User: A proline at the end of a methionine-studded strand stands out in this site on a peptidyl-prolyl cis-trans isomerase from Acetobacteraceae. How does the binder meet it?

Target sequence: MTSRFKLTPYLLAAGMAVSLAACGSHKEAEPELTPAQQMDKLRSQPGVTVLKDGLAYKVLKSGPKDGEQPRPGDVMMLIYEGRLPDGSIFDSSEQHGDGAYMQMPLQGLVKGWMEALPMMHVGDTWMLYVPPELGYGHKAMGIIPADSPLIFRIQLLGVDHAH

Starting binder: SEEEKQEIIKELEEELEELEEELDEAFDELINSDPDDLERRYKVYQKYVGLQDKIHKVIRRLRNL

The predicted pose of the binder on its target:
Amino acid sequence: MTSRFKLTPYLLAAGMAVSLAACGSHKEAEPELTPAQQMDKLRSQPGVTVLKDGLAYKVLKSGPKDGEQPRPGDVMMLIYEGRLPDGSIFDSSEQHGDGAYMQMPLQGLVKGWMEALPMMHVGDTWMLYVPPELGYGHKAMGIIPADSPLIFRIQLLGVDHAH
Amino acid sequence: SEEEKQEIIKELEEELEELEEELDEAFDELINSDPDDLERRYKVYQKYVGLQDKIHKVIRRLRNL
Repeated sequence: MTSRFKLTPYLLAAGMAVSLAACGSHKEAEPELTPAQQMDKLRSQPGVTVLKDGLAYKVLKSGPKDGEQPRPGDVMMLIYEGRLPDGSIFDSSEQHGDGAYMQMPLQGLVKGWMEALPMMHVGDTWMLYVPPELGYGHKAMGIIPADSPLIFRIQLLGVDHAH
Repeated sequence: SEEEKQEIIKELEEELEELEEELDEAFDELINSDPDDLERRYKVYQKYVGLQDKIHKVIRRLRNL
């Protein structure tokens, strides 16, 4: 019985975290802020674009402007890291494999990703600032507290329209 | 020995095939999940990425033989 997917190594990304991961470790010095105040602080950073629904992003690196964009139902190849406002990592592609990218369908993901990923082009690296209502909302999920803003760094390596 | 190495390769390739089937099932669960059932989607997402982690480990072991 053949698998729908074979995880072929299109690109064995180095297992290195991008430099921004190292810089995020010192957020513990911030005053105690409400989730709304935490989001306002993230949105006010230089170079951040804020969308109508409060989702925000910063482009760290642009790929080719005519690069492919993900569409709903596509499988994306990406490297990512998710952090809480205190700097702690709740998920990362590095945790799931040495030097490996993750294959992710653009379907069934948190609302912030479903909105942002179609706006990215292959080769892009973004910081994505997800308010709780576009993330996991009022329920705690694993180590993610209720009402948490989520901070993602996403590097889009490729898009596969098959399946 | 070369014979022992080939037996390990066969076992890992069989494991990889099983994991890829499980991954296909988890992928279908993820894409068919209710977008407003956040707890269920989180669980299915965790299962899906966990299977990729296992597959990456098997592939790494095969590469190192």

Advisor: That is the target's P105, and the 65-residue minibinder surrounds it with F27, L30 and I31 from its first helix and Y48 from its second. The second helix also runs past the target's M102, Q103 and M104 and reaches the neighbouring loops. All structures and binding changes here come from computer prediction, with nothing measured.

User: Binder V49, in the second helix, rests against the target's H96 and M102. What does V49K do?

Advisor: Computed binding goes down, so valine stays. The lysine keeps M102, forms a salt bridge with target D91 and hydrogen-bonds to the backbone of S92, while binder H56 loses its contact with target A100. The new polar bonds may not repay the cost of confining a charged group in a partly nonpolar spot.

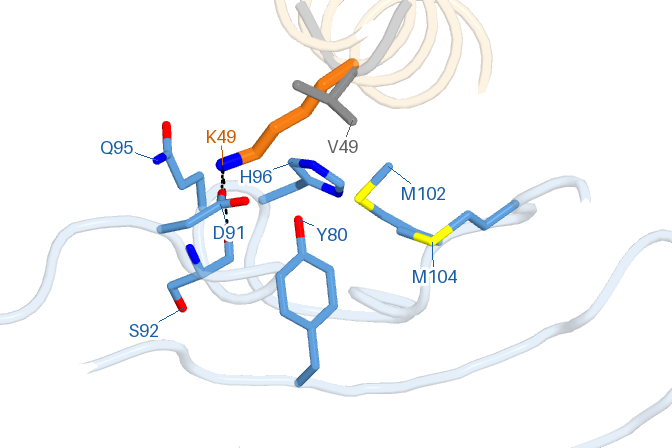
V49K near target D91, S92, H96 and M102, with the old side chain gray, the new one orange and target residues blue. Dashes in these pictures mark polar contacts in a single prediction; the text follows the consensus of the predictions, so the two can differ.

User: In the first helix, E20 makes a backbone hydrogen bond with target S3. How does E20F fare?

Advisor: The modelled interaction is about as strong as before, and the change is not kept. The phenylalanine finds no lasting partner, and binder R41 and H56 each lose a hydrogen bond to the target's backbone. The link to the target's N-terminal end appears dispensable.

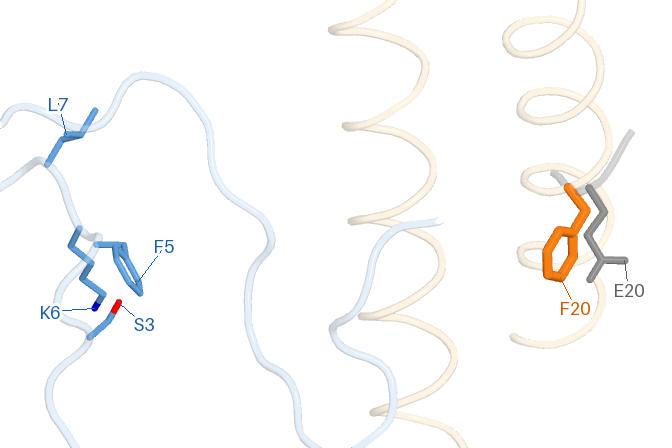
E20F with target S3, F5, K6 and L7.

User: Q52, in the second helix, lies against target M102 and Q103 and hydrogen-bonds to the Q103 backbone. What about Q52S?

Advisor: This mutant is predicted to bind far more weakly and is set aside. No reliable bound arrangement emerges. Serine is polar too, but probably too short to reach the strand's backbone or cover M102.

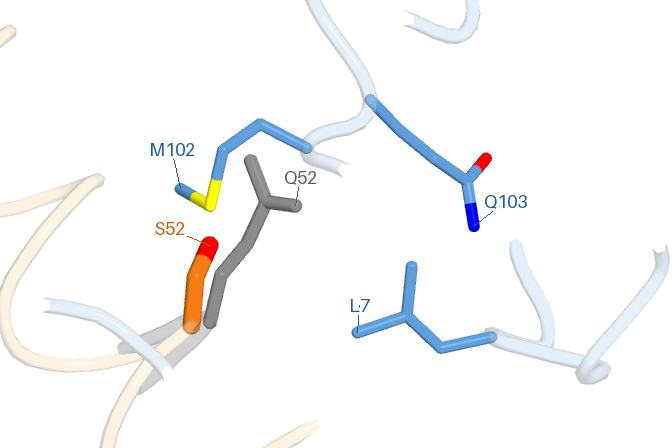
Q52S laid onto the earlier design's pose, with target L7, M102 and Q103.

User: E21, in the first helix, only grazes target M1 and S3. What happens with E21F?

Advisor: Computed binding hardly moves, and glutamate remains. The ring makes no consistent contact with the target. A large hydrophobic side chain presumably offers little without a surface to settle on.

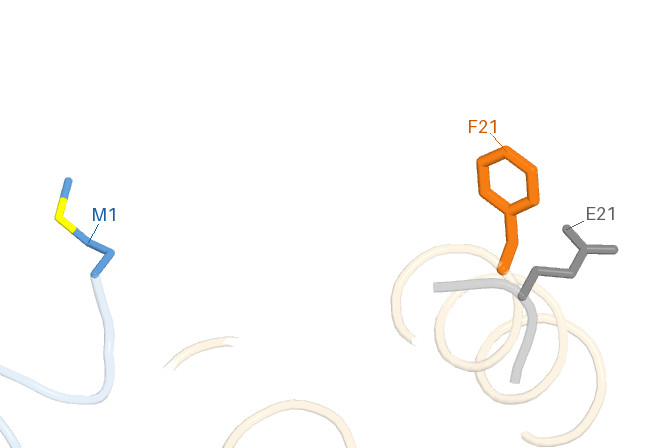
E21F with target M1.

User: R41, in the second helix, sits against target G108 and hydrogen-bonds to the backbones of G108 and L109. And R41K?

Advisor: The modelled interface improves, making this mutant the best design so far. Lysine still lies on G108 and keeps the bond to L109, though the bond to G108 goes, as does one from binder H56 to the target's H96 backbone. Its compact charged tip may fit this loop more easily than arginine's broad, flat group.

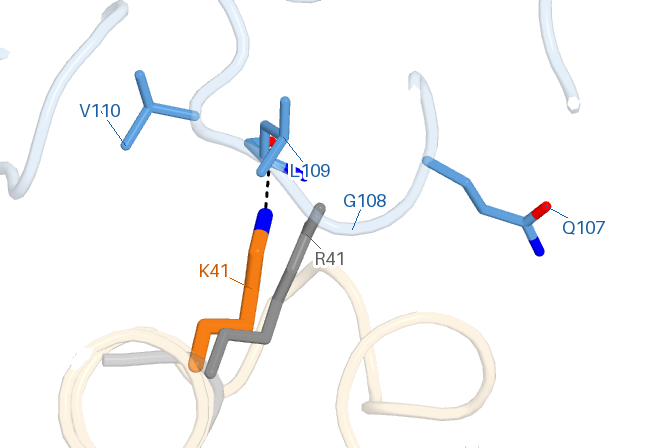
R41K beside target Q107, G108, L109 and V110.

User: L38, early in the second helix, leans on target Y136. What is the result of L38A?

Advisor: The modelled interaction gets much weaker, so leucine is retained. Alanine still touches Y136, but a lone methyl group probably buries far less of the aromatic ring. A contact can survive while losing much of its value.

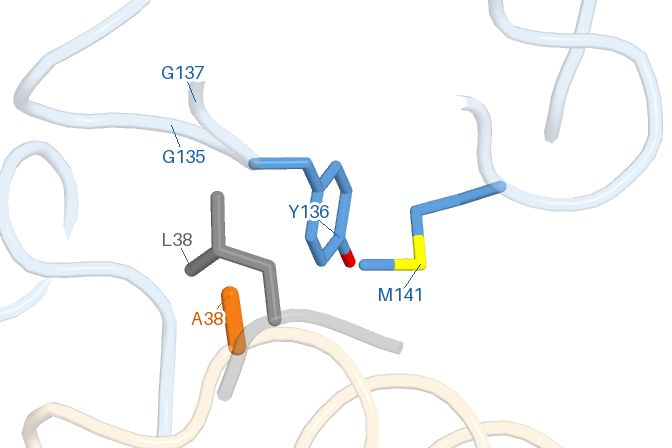
L38A with target G135, Y136, G137 and M141.

User: Y45, in the second helix, hydrogen-bonds to target Y80 and D91 and presses against D91 and M104. How does Y45M compare?

Advisor: Computed binding goes up, and Y45M joins R41K in the best design so far. Methionine keeps only the contact with M104, and binder D53 eases away from target H96. A flexible nonpolar chain may fit against M104 better than a rigid ring. The lost hydrogen bonds may have been worth little, since those groups can also bond to water.

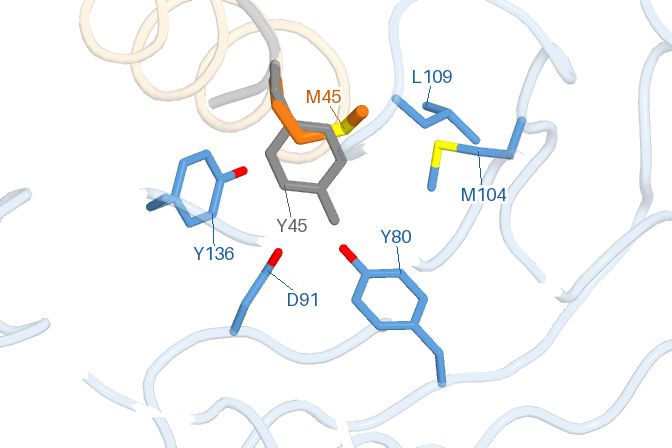
Y45M among target Y80, D91, M104, L109 and Y136.

User: D36, in the loop between the binder's helices, just brushes target K111. What does D36S do?

Advisor: The modelled interface deteriorates, and aspartate stays. Serine has no persistent contact with the target. Even a loosely placed negative charge could be attracting K111, or aspartate could help shape the binder's loop.

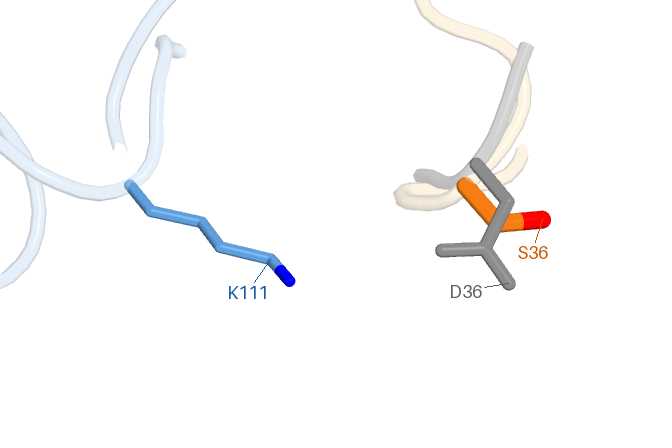
D36S with target K111.

User: L30, in the first helix, rests on target P105. What about L30V?

Advisor: The mutant is predicted to bind about as tightly as the best design so far, which remains unchanged. Valine only skims P105, Q107 and G108. Elsewhere, binder E39 gains a salt bridge with target K139, and binder H56 leaves target A100. Either these shifts balance out or leucine's full reach is not essential.

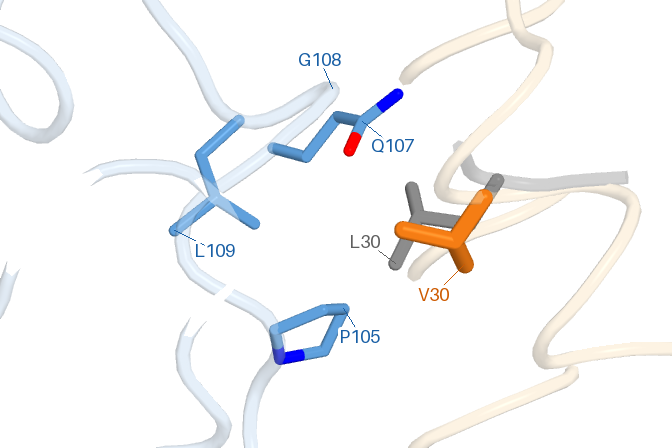
L30V near target P105, Q107, G108 and L109.

User: Binder K41 now lies against target G108 and V110 and hydrogen-bonds to the L109 backbone. With M45 in place, what does K41R do?

Advisor: Computed binding goes down sharply, so lysine is kept. Arginine touches and hydrogen-bonds to G108 but loses L109 and V110, and binder Y48 comes off target M104. Lysine is thus favored with either tyrosine or methionine at position 45, which suggests that shape matters here beyond the shared positive charge.

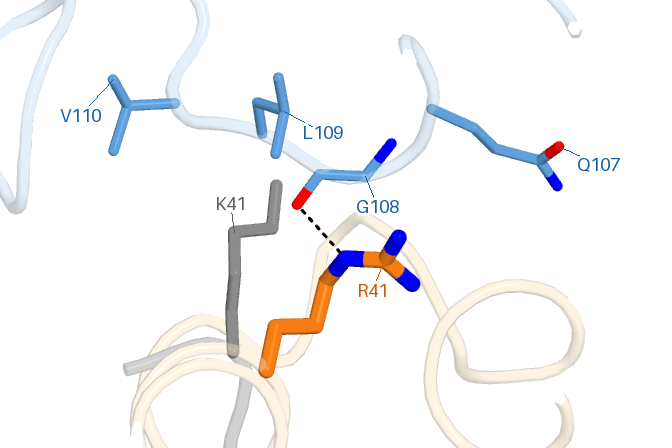
K41R beside target Q107, G108, L109 and V110.

User: Y48, in the second helix, covers target Q103, M104 and P105 and hydrogen-bonds to the Q103 backbone. How does Y48K turn out?

Advisor: The modelled interaction gets far weaker, and the change is dropped. The prediction cannot place this binder with confidence. Tyrosine offers a broad face for the nonpolar residues and a hydroxyl for the backbone, a combination that a slender, charged lysine is unlikely to reproduce.

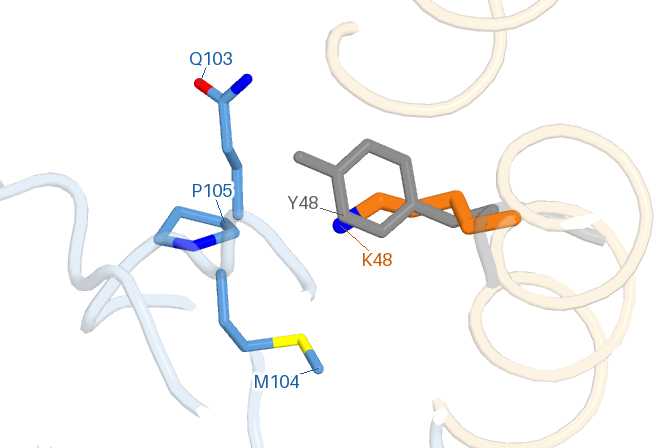
Y48K laid onto the earlier design's pose, with target Q103, M104 and P105.

User: I31, in the first helix, nestles against target P105 and Q107, with a backbone hydrogen bond to Q107. What happens with I31Q?

Advisor: The modelled interface deteriorates badly, and isoleucine stays. There is no dependable bound structure to inspect. Glutamine is longer, ends in a polar group and lacks isoleucine's branch next to the backbone, so it may fit poorly against the proline.

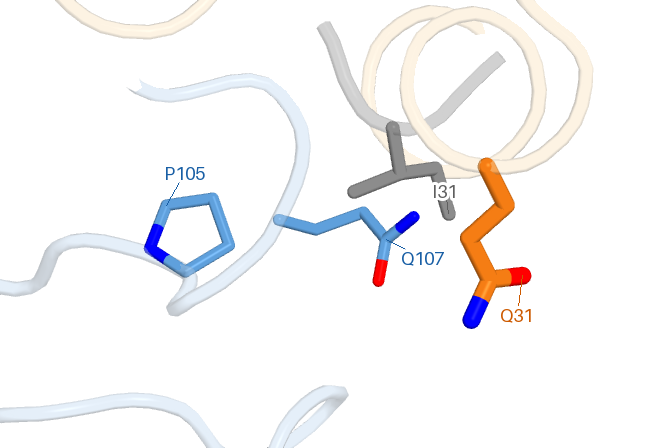
I31Q with target P105 and Q107.

User: Q52 still touches target M102 and Q103 and bonds to the Q103 backbone. What does Q52S do alongside K41 and M45?

Advisor: Computed binding again goes down steeply, with no convincing docked arrangement, so glutamine remains. The two adopted changes apparently cannot make up for the shorter reach toward the strand.

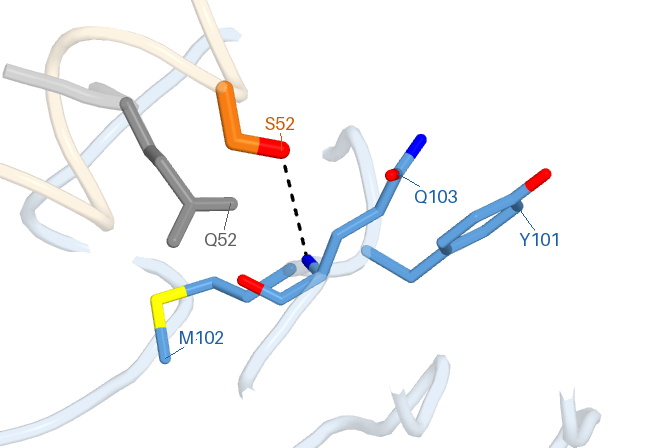
Q52S with target Y101, M102 and Q103.

User: D53, in the second helix, is now only in light contact with target H96 and M102. And D53H?

Advisor: This mutant is predicted to bind more tightly and becomes the best design so far, carrying R41K/Y45M/D53H. Histidine hydrogen-bonds to the backbone of target S92 and lies against S93, Q95 and M102. The ring seems to fill space that aspartate leaves open. Removing a negative charge near the target's D91 and E94 may also help.

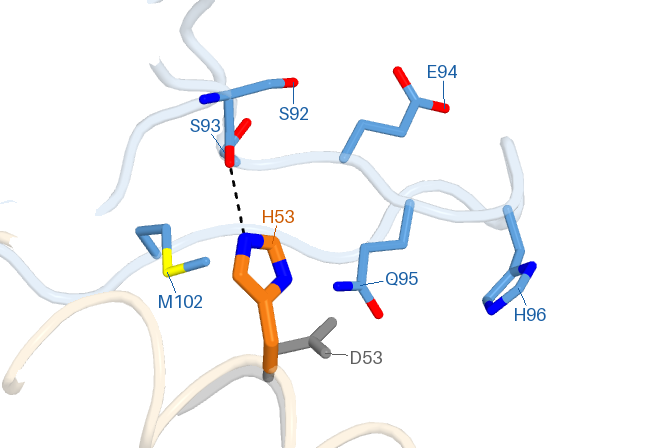
D53H with target S92, S93, E94, Q95, H96 and M102.

User: Next to that histidine, binder V49 sits on target M102. What is the effect of V49A?

Advisor: The modelled interaction gets much weaker, so valine is retained. Alanine still touches M102, but binder Y48 loses its packing against target Q103 and M104, and binder H53 loses its bond to target S92 while gaining contact with H96. Valine may brace both neighbours. Together with V49K, this suggests a need for a nonpolar side chain of moderate size.

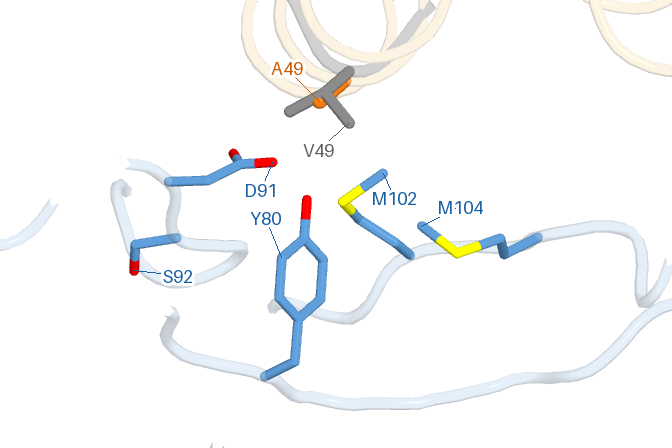
V49A among target Y80, D91, S92, M102 and M104.

User: Binder Q52 currently lies on target M102 and hydrogen-bonds to the Q103 backbone. How does Q52L fare?

Advisor: It is predicted to bind far more weakly and is not adopted. No trustworthy complex emerges. Leucine has roughly glutamine's bulk but no side-chain hydrogen bonding, whereas serine is polar but short. The position probably needs reach and polarity together.

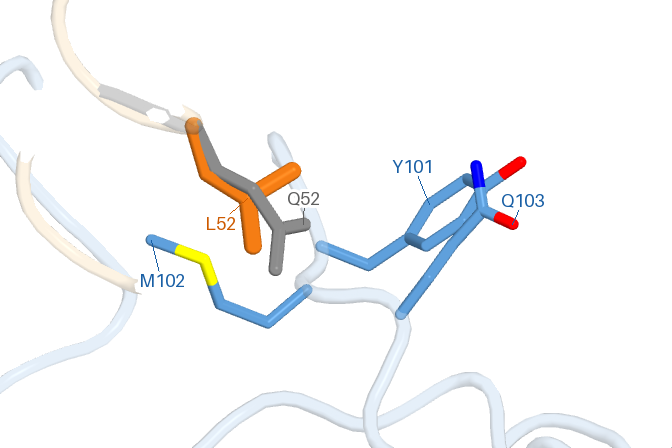
Q52L laid onto the earlier design's pose, with target Y101, M102 and Q103.

User: Binder I31 still contacts target P105 and Q107, with its backbone bond to Q107. What about I31T?

Advisor: Computed binding is essentially unchanged, and isoleucine stays. Threonine preserves both contacts and the hydrogen bond. It branches next to the backbone as isoleucine does and glutamine does not, so compact shape may matter more here than being wholly nonpolar.

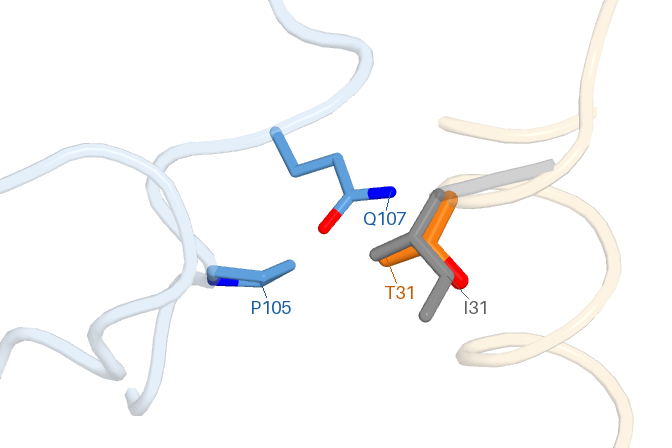
I31T with target P105 and Q107, the old binder laid onto the new pose.

User: Which design is best overall, and what does this target want from a binder?

Advisor: The best is R41K/Y45M/D53H. It is predicted to bind far more tightly than the starting design, and its interface is modelled with confidence.

Final binder: SEEEKQEIIKELEEELEELEEELDEAFDELINSDPDDLERKYKVMQKYVGLQHKIHKVIRRLRNL

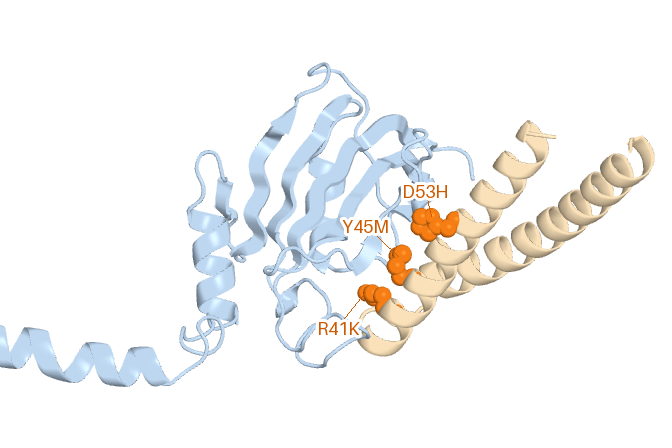
The whole final complex, with the target pale blue, the binder pale orange and the side chains that differ from the start as orange spheres.

The predictions favor close coverage of the target's strand from M102 to P105, with hydrogen bonds to exposed backbone. On the binder, that means flexible methionine at 45, aromatic tyrosine at 48, valine at 49 and glutamine's long polar chain at 52. Beside the target's proline, position 31 suits a branched isoleucine or threonine, and position 30 tolerates leucine or valine.

In the surrounding loops, they favor lysine at 41 against target G108 to V110, histidine at 53 by target S92, and leucine's bulk at 38 on target Y136. Aspartate is preferred to serine at 36, and forms a salt bridge with target K111 in the final model. Binder F27, Y42, H56 and R60 also make contacts, but no mutant tests them.

The predictions argue against shrinking 38, 49 or 52, and against lysine at 48 or 49, arginine at 41, glutamine at 31 and leucine at 52. Phenylalanine at the peripheral positions 20 and 21 brings no computed gain. Across this site, the fit of a side chain appears to count for more than how many polar bonds it makes.